# Side-chain choices in a minibinder for 2-hydroxychromene-2-carboxylate isomerase

The target is 2-hydroxychromene-2-carboxylate isomerase from Alphaproteobacteria, or possibly one domain of it. Its binding site combines a helical surface with neighboring loops, faced here by an 84-residue, three-helix minibinder.

Target sequence: MAEAIRVYHAFRSPYSRLGLHVLKRAGLTCDVIPFTGPPDGIPFADPTKNAPKLRYYNQDAPRMTMRMGLPIRPPKPFDVDYSLANRALVAAQADGFGLDYAIAVSDARWGDGKNVSDLDVLKDAATAIGWRADAVDAAQSDDDVADRLGQMREMIEKDGVFGVPFAVIGDQKFWGHDRFDLIAETLAG

Starting binder sequence: SPADGLTDEELRIAVRLGQAYYYGMPPELDDEEEKKAYKAVEKALEEILDLFDKAKSDEDFQKAMQKFMDFWNKVFEKAEELEQ

Modelled complex:
Amino acid sequence: MAEAIRVYHAFRSPYSRLGLHVLKRAGLTCDVIPFTGPPDGIPFADPTKNAPKLRYYNQDAPRMTMRMGLPIRPPKPFDVDYSLANRALVAAQADGFGLDYAIAVSDARWGDGKNVSDLDVLKDAATAIGWRADAVDAAQSDDDVADRLGQMREMIEKDGVFGVPFAVIGDQKFWGHDRFDLIAETLAG
Amino acid sequence: SPADGLTDEELRIAVRLGQAYYYGMPPELDDEEEKKAYKAVEKALEEILDLFDKAKSDEDFQKAMQKFMDFWNKVFEKAEELEQ
Repeated sequence: MAEAIRVYHAFRSPYSRLGLHVLKRAGLTCDVIPFTGPPDGIPFADPTKNAPKLRYYNQDAPRMTMRMGLPIRPPKPFDVDYSLANRALVAAQADGFGLDYAIAVSDARWGDGKNVSDLDVLKDAATAIGWRADAVDAAQSDDDVADRLGQMREMIEKDGVFGVPFAVIGDQKFWGHDRFDLIAETLAG
Repeated sequence: SPADGLTDEELRIAVRLGQAYYYGMPPELDDEEEKKAYKAVEKALEEILDLFDKAKSDEDFQKAMQKFMDFWNKVFEKAEELEQ
């Protein structure tokens, strides 16, 4: 039996978007889990001491996006509340649309520069992939979605997910979109 | 670059915003002074983001993209200097 693939994703991250596209292009099915932060006790890097790495990412994220043939448009507003998109992702995953929905919303955010805290943007993404737009609205007040998010927080802790995109298959872990091609190579058949 | 007009506090907040995207987490803003600095950073960045709305050609878009990357490069470069 093939092992289930769990993929931890953040809509805030342009790199996380690339990871989803690698999995989709490889024809892989997976569970997509919203990332709500690393495990408790993992120190957050001091931003001012991290500046050389951030300068590298500023160069690297756009070039890796273009290398994959994906559009890039920095969004306005640049920072939004991603919780509505995350709640809809939980519902989308439960309905079998998790990967397609995560891609559609990530593309809307980083490819089209859209405000993904706007429910109309999220519903348009659902419609585009053949998922019911009213499920997006329902997810915002759904107690089962809220319970599932709590379980997913525990999964982040158990899997030791320190950043995104992050994939887990059995006991194997892959961090970064440029490690996801190892998944495709291992499972290509 | 609008990054040239940012104060040291605004630069520190801008670096937090930039880091949040590569780590996938929201920036932590604890007091009204930090929230004011964040607002100034967003306003400075919005000047560049507006260029994408005004772009009428691939060349315009590429110029806007270069200014976006220059903004962040300047922010991170200046923040590195503050650590010295």

The site includes the target helix bearing N50, R55, Y57 and N58, and loops around R12, P47 and F78. All structures and outcomes here are computed rather than measured, and real binding may differ. Every edit alters the binder, and each trial starts from the best design so far.

## The binder's loop and flanking helices

Trial 1 makes P26->E + L45->D. Binder P26, in a loop, rests against target R12, while L45, in the second helix, meets target F78. The variant's predicted grip loosens greatly. No reliable placement emerges, so its contacts are unknown. A carboxylate is probably a poor substitute for leucine beside an aromatic ring, although losing the rigid proline may also matter. Neither edit is kept.

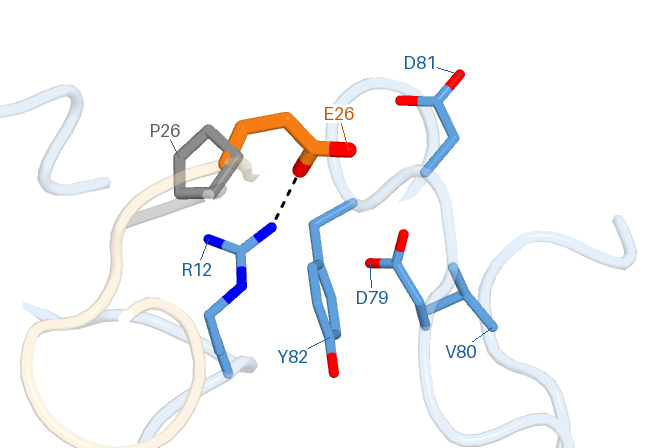
P26->E is shown near target R12, D79 and Y82, with the old side chain gray, the new one orange and target residues blue. These views use one predicted model apiece and draw its polar contacts as dashes; a bond that most other predictions lack is treated as absent in the text.

Trial 2 makes Y21->H + L45->E. Binder Y21, in the first helix, touches target R12, F78, D79 and W110 and hydrogen-bonds to the F78 loop; L45 also touches F78. Set against the starting design, the variant's predicted binding is far inferior. Again its position is uncertain. A smaller ring and a new charge plausibly spoil the packing around target F78, but their effects cannot be separated. Both edits are dropped.

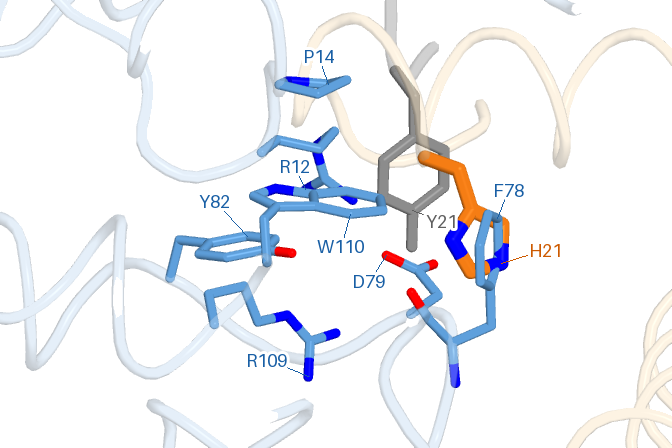
Y21->H is overlaid on the earlier design's pose, near target R12, F78, D79 and W110.

Trial 3 makes D53->N + E80->K. Binder D53, in the second helix, forms salt bridges with target R73 and K76; E80, in the third, pairs with target R55 and touches P52. The complex is expected to form much less readily. No dependable structure results, but the likely cause is electrostatic: asparagine has no charge to pair, and lysine would repel R55. The starting design stays.

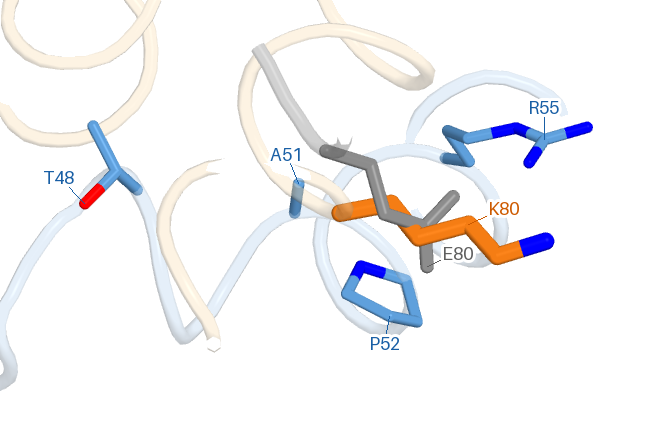
E80->K is overlaid on the earlier design's pose, near target A51, P52 and R55.

Trial 4 makes P27->L in the binder's loop, where proline only grazes target R12 and D79. The predicted grip tightens. Leucine is just as marginal a contact, and binder Y38 loses its hydrogen bond and packing with target D79, so the contacts do not explain the gain. A less constrained loop is one possibility. The edit is carried forward.

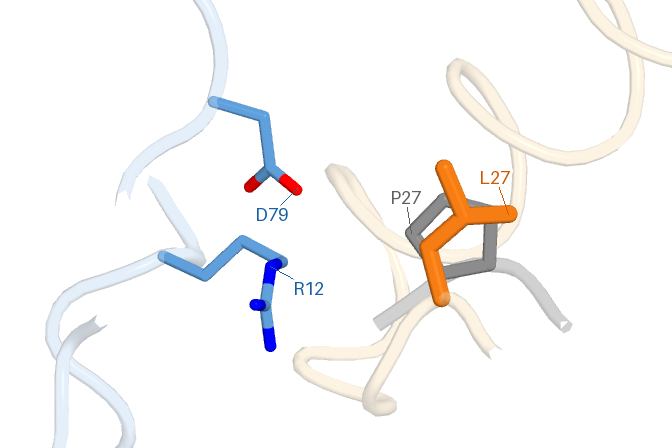
P27->L is shown near target R12 and D79.

## The binder's third helix

Trial 5 makes W72->M + E83->D. Binder W72 lies against target F78; E83 hydrogen-bonds to target T48, touches K49 and sits near the like-charged D46. Compared with the best design so far, predicted binding is far inferior. M72 meets target N58 instead of F78, while D83 loses the hydrogen bond and stays near D46. Reduced aromatic packing, the shorter acid's poorer reach, or both may be responsible. Neither edit is kept.

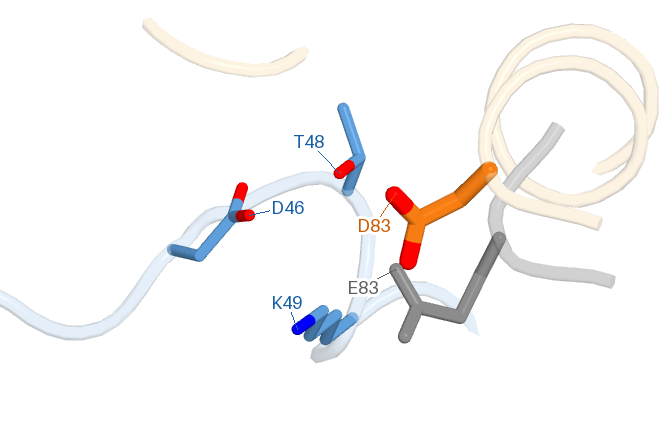
E83->D is shown near target D46, T48 and K49.

Trial 6 makes F61->Y + F76->I. Binder F61 leans on target R73, and F76 on target L54 and R55. The complex is predicted to form much less readily. Y61 trades its R73 contact for a hydrogen bond to the backbone of target I72, while I76 keeps its neighbors and adds A51. Elsewhere, binder Q19 loses hydrogen bonds to target A45 and N50, suggesting that the binder seats differently. The pair is dropped.

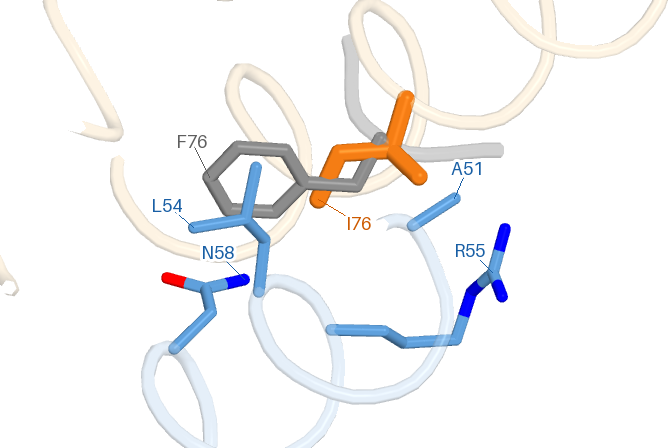
F76->I is shown near target A51, L54 and R55.

## The first helix and the charged contacts

Trial 7 makes Y23->V + D53->W. Binder Y23, ending the first helix, hydrogen-bonds to target N50 and touches Y57; D53 pairs with target R73 and K76. The modelled grip loosens. V23 makes only faint contact, and W53 lies against target R73, D112 and G113. The lost salt bridges are a plausible cause, although this pair does not isolate them. Neither edit is kept.

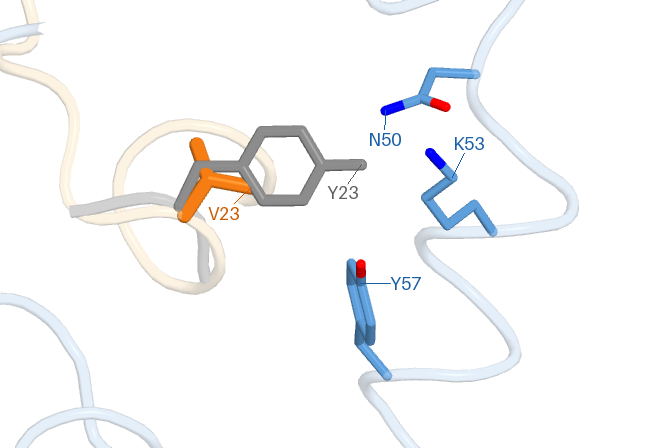
Y23->V is shown near target N50, K53 and Y57.

Trial 8 makes Y23->E alone, replacing the ring that meets target N50 and Y57. Predicted binding is essentially indistinguishable from that of the best design so far. E23 only brushes the target, and binder Q19 loses its bond to N50, while binder Y22 and N73 gain hydrogen bonds to target N58. Either these gains compensate or the tyrosine contributes little. Y23 stays.

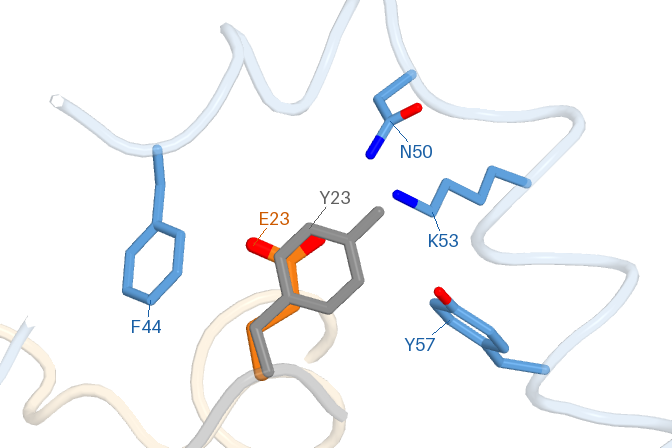
Y23->E is shown near target F44, N50, K53 and Y57.

Trial 9 makes V15->A + E83->S. Binder V15, in the first helix, touches target P47; E83 contacts target T48 and K49, close to D46. The complex is expected to form more readily. A15 still reaches P47, and S83 hydrogen-bonds to the backbone of T48. Serine plausibly relieves repulsion from D46 while keeping a polar contact, though alanine may share the credit. Both edits are carried forward.

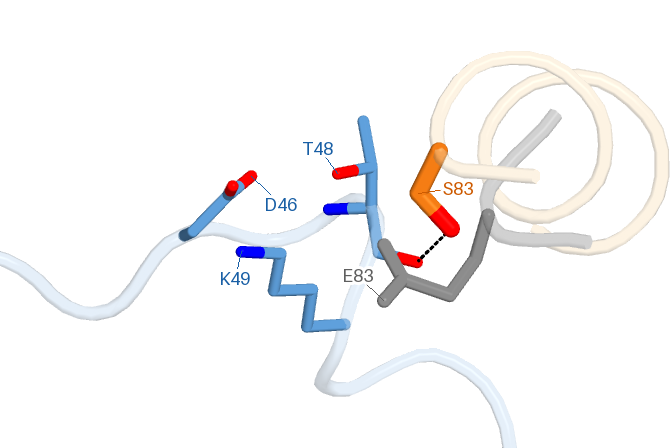
E83->S is shown near target D46, T48 and K49.

Trial 10 makes G24->Y + E46->R. Binder G24, in the loop, skims target A10, S13, F35 and V164; E46, in the second helix, scarcely reaches target K76. The predicted grip loosens. Y24 settles against F35, R46 brings positive charge beside K76, and binder Y21 loses its contact with target R12 and its bonds to the F78 and D79 backbone. Repulsion, crowding in the loop, or both may outweigh the added packing. The edits are dropped.

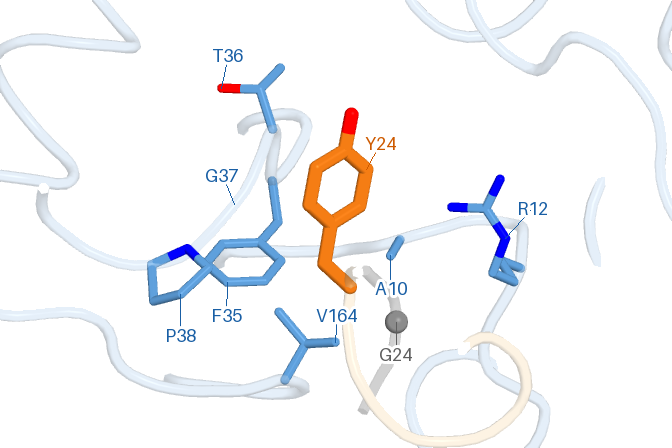
G24->Y is shown near target A10, R12, F35 and V164.

Trial 11 makes Y23->E again, now alongside binder A15 and S83, with the tyrosine still meeting target N50 and Y57. Computed binding is about level with the best design so far. This time E23 forms a salt bridge with target K53 and touches Y57, while binder Y21 loses its bonds to the target backbone. The cost of stripping water from the charges may offset their attraction. The edit is not kept.

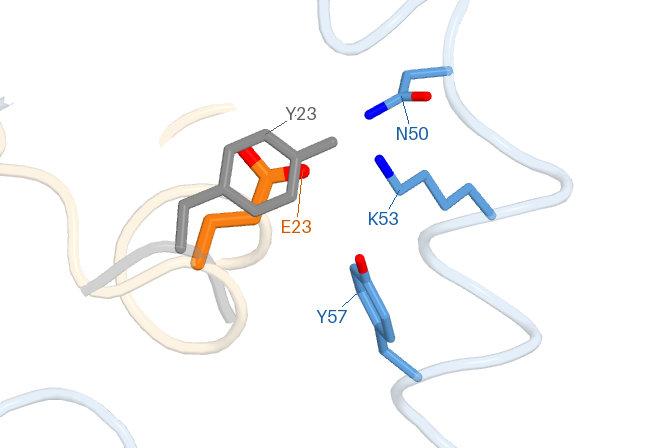
Y23->E is shown near target N50, K53 and Y57.

## Around target Y57, N58 and D79

Trial 12 makes E42->A + M69->Q. Binder E42, in the second helix, grazes target P77; M69, in the third, hydrogen-bonds through its backbone to target N58. The complex is predicted to form about as readily. A42 has no lasting contact, while Q69 keeps the backbone bond and adds packing and a further hydrogen bond with N58. That bond may merely replace one to water. Neither edit is kept.

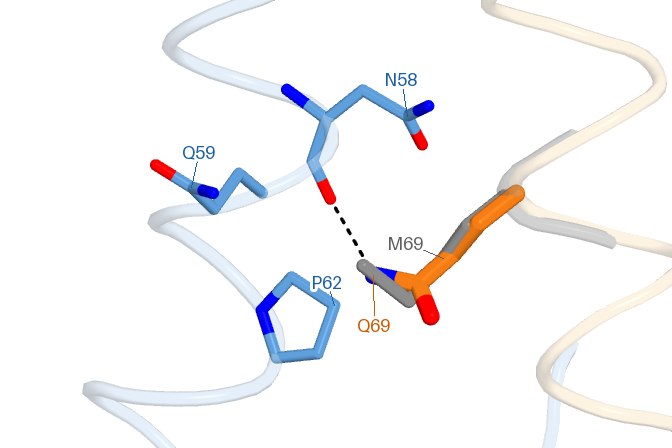
M69->Q is shown near target N58, Q59 and P62.

Trial 13 makes Y38->H + M69->I. Binder Y38, in the second helix, lightly touches target D79, and M69 has its backbone bond to target N58. The predicted grip neither tightens nor loosens appreciably. H38 hydrogen-bonds to D79 and I69 preserves the backbone bond, but binder Y21 loses its bonds to the target backbone. Gains and losses may cancel, and a bond made by the backbone plausibly tolerates different side chains. The pair is set aside.

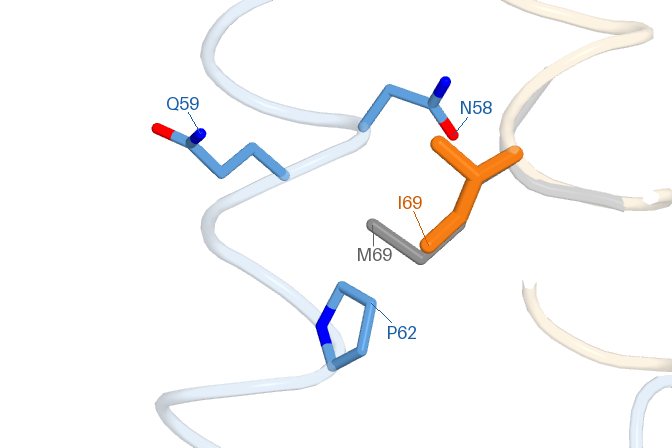
M69->I is shown near target N58, Q59 and P62.

Trial 14 makes Y22->F + E42->L. Binder Y22, in the first helix, sits against target Y15, Y57 and N58; E42 grazes target P77. Set against the best design so far, predicted binding is superior. F22 contacts target Y57, N58 and A61, L42 just reaches target F78 and D79, and binder Y38 regains its bond to D79. Less polar side chains may suit these partly aromatic surroundings, but neither edit can be credited alone. Both are carried forward.

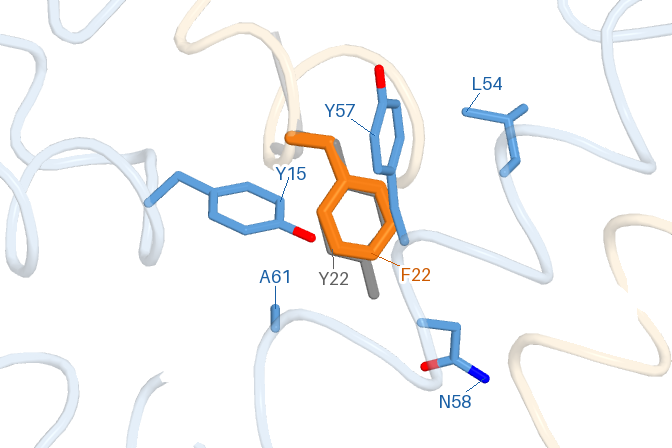
Y22->F is shown near target Y15, Y57, N58 and A61.

Trial 15 makes Y23->A, removing the binder side chain that hydrogen-bonds to target N50 and rests on Y57. The complex is expected to form about as readily. A23 only skims target F35, G163 and V164. Together with the glutamate variants, this suggests that the tyrosine's contacts bring little net benefit. The edit is not kept.

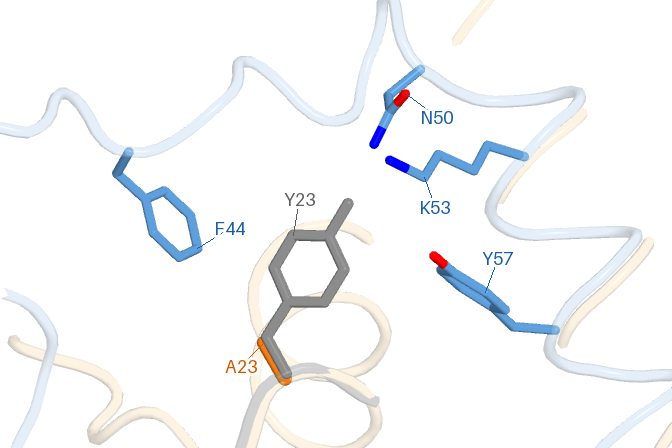
Y23->A is shown near target F44, N50, K53 and Y57.

## The whole interface

The best design overall carries V15->A + Y22->F + P27->L + E42->L + E83->S. Its interface is modelled with confidence, and its predicted binding is far better than the starting design's.

Final binder sequence: SPADGLTDEELRIAARLGQAYFYGMPLELDDEEEKKAYKAVLKALEEILDLFDKAKSDEDFQKAMQKFMDFWNKVFEKAEELSQ

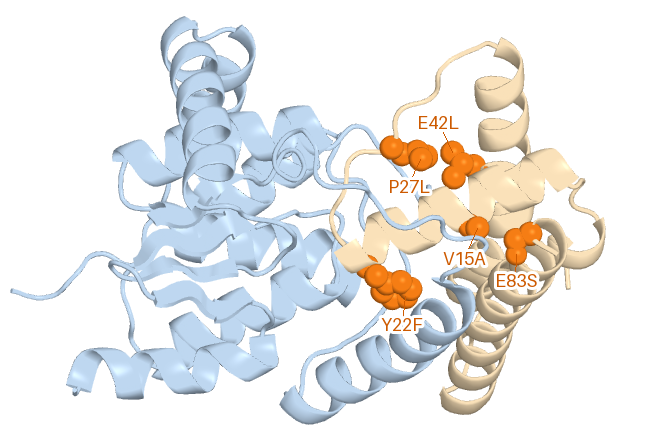
The final complex is shown with the target pale blue, the binder pale orange and side chains that differ from the start as orange spheres.

The predictions favor a binder that surrounds target F78 with aromatic and aliphatic side chains, including Y21, L45 and W72. They also favor binder F22 and F76 along the target helix, F61 against target R73, and acids at binder positions 53 and 80 facing target R73, K76 and R55. These preferences come from paired edits, so individual contributions remain inferred.

Elsewhere on the binder, the favored combination has leucine at 27 and 42, alanine at 15 and a small, neutral, polar residue at 83. Positions 23 and 69 tolerate varied chemistry. The predictions argue against acids at binder position 45, like charges beside target D46, R55 or K76, smaller replacements for the rings around target F78, and possibly bulk at binder position 24.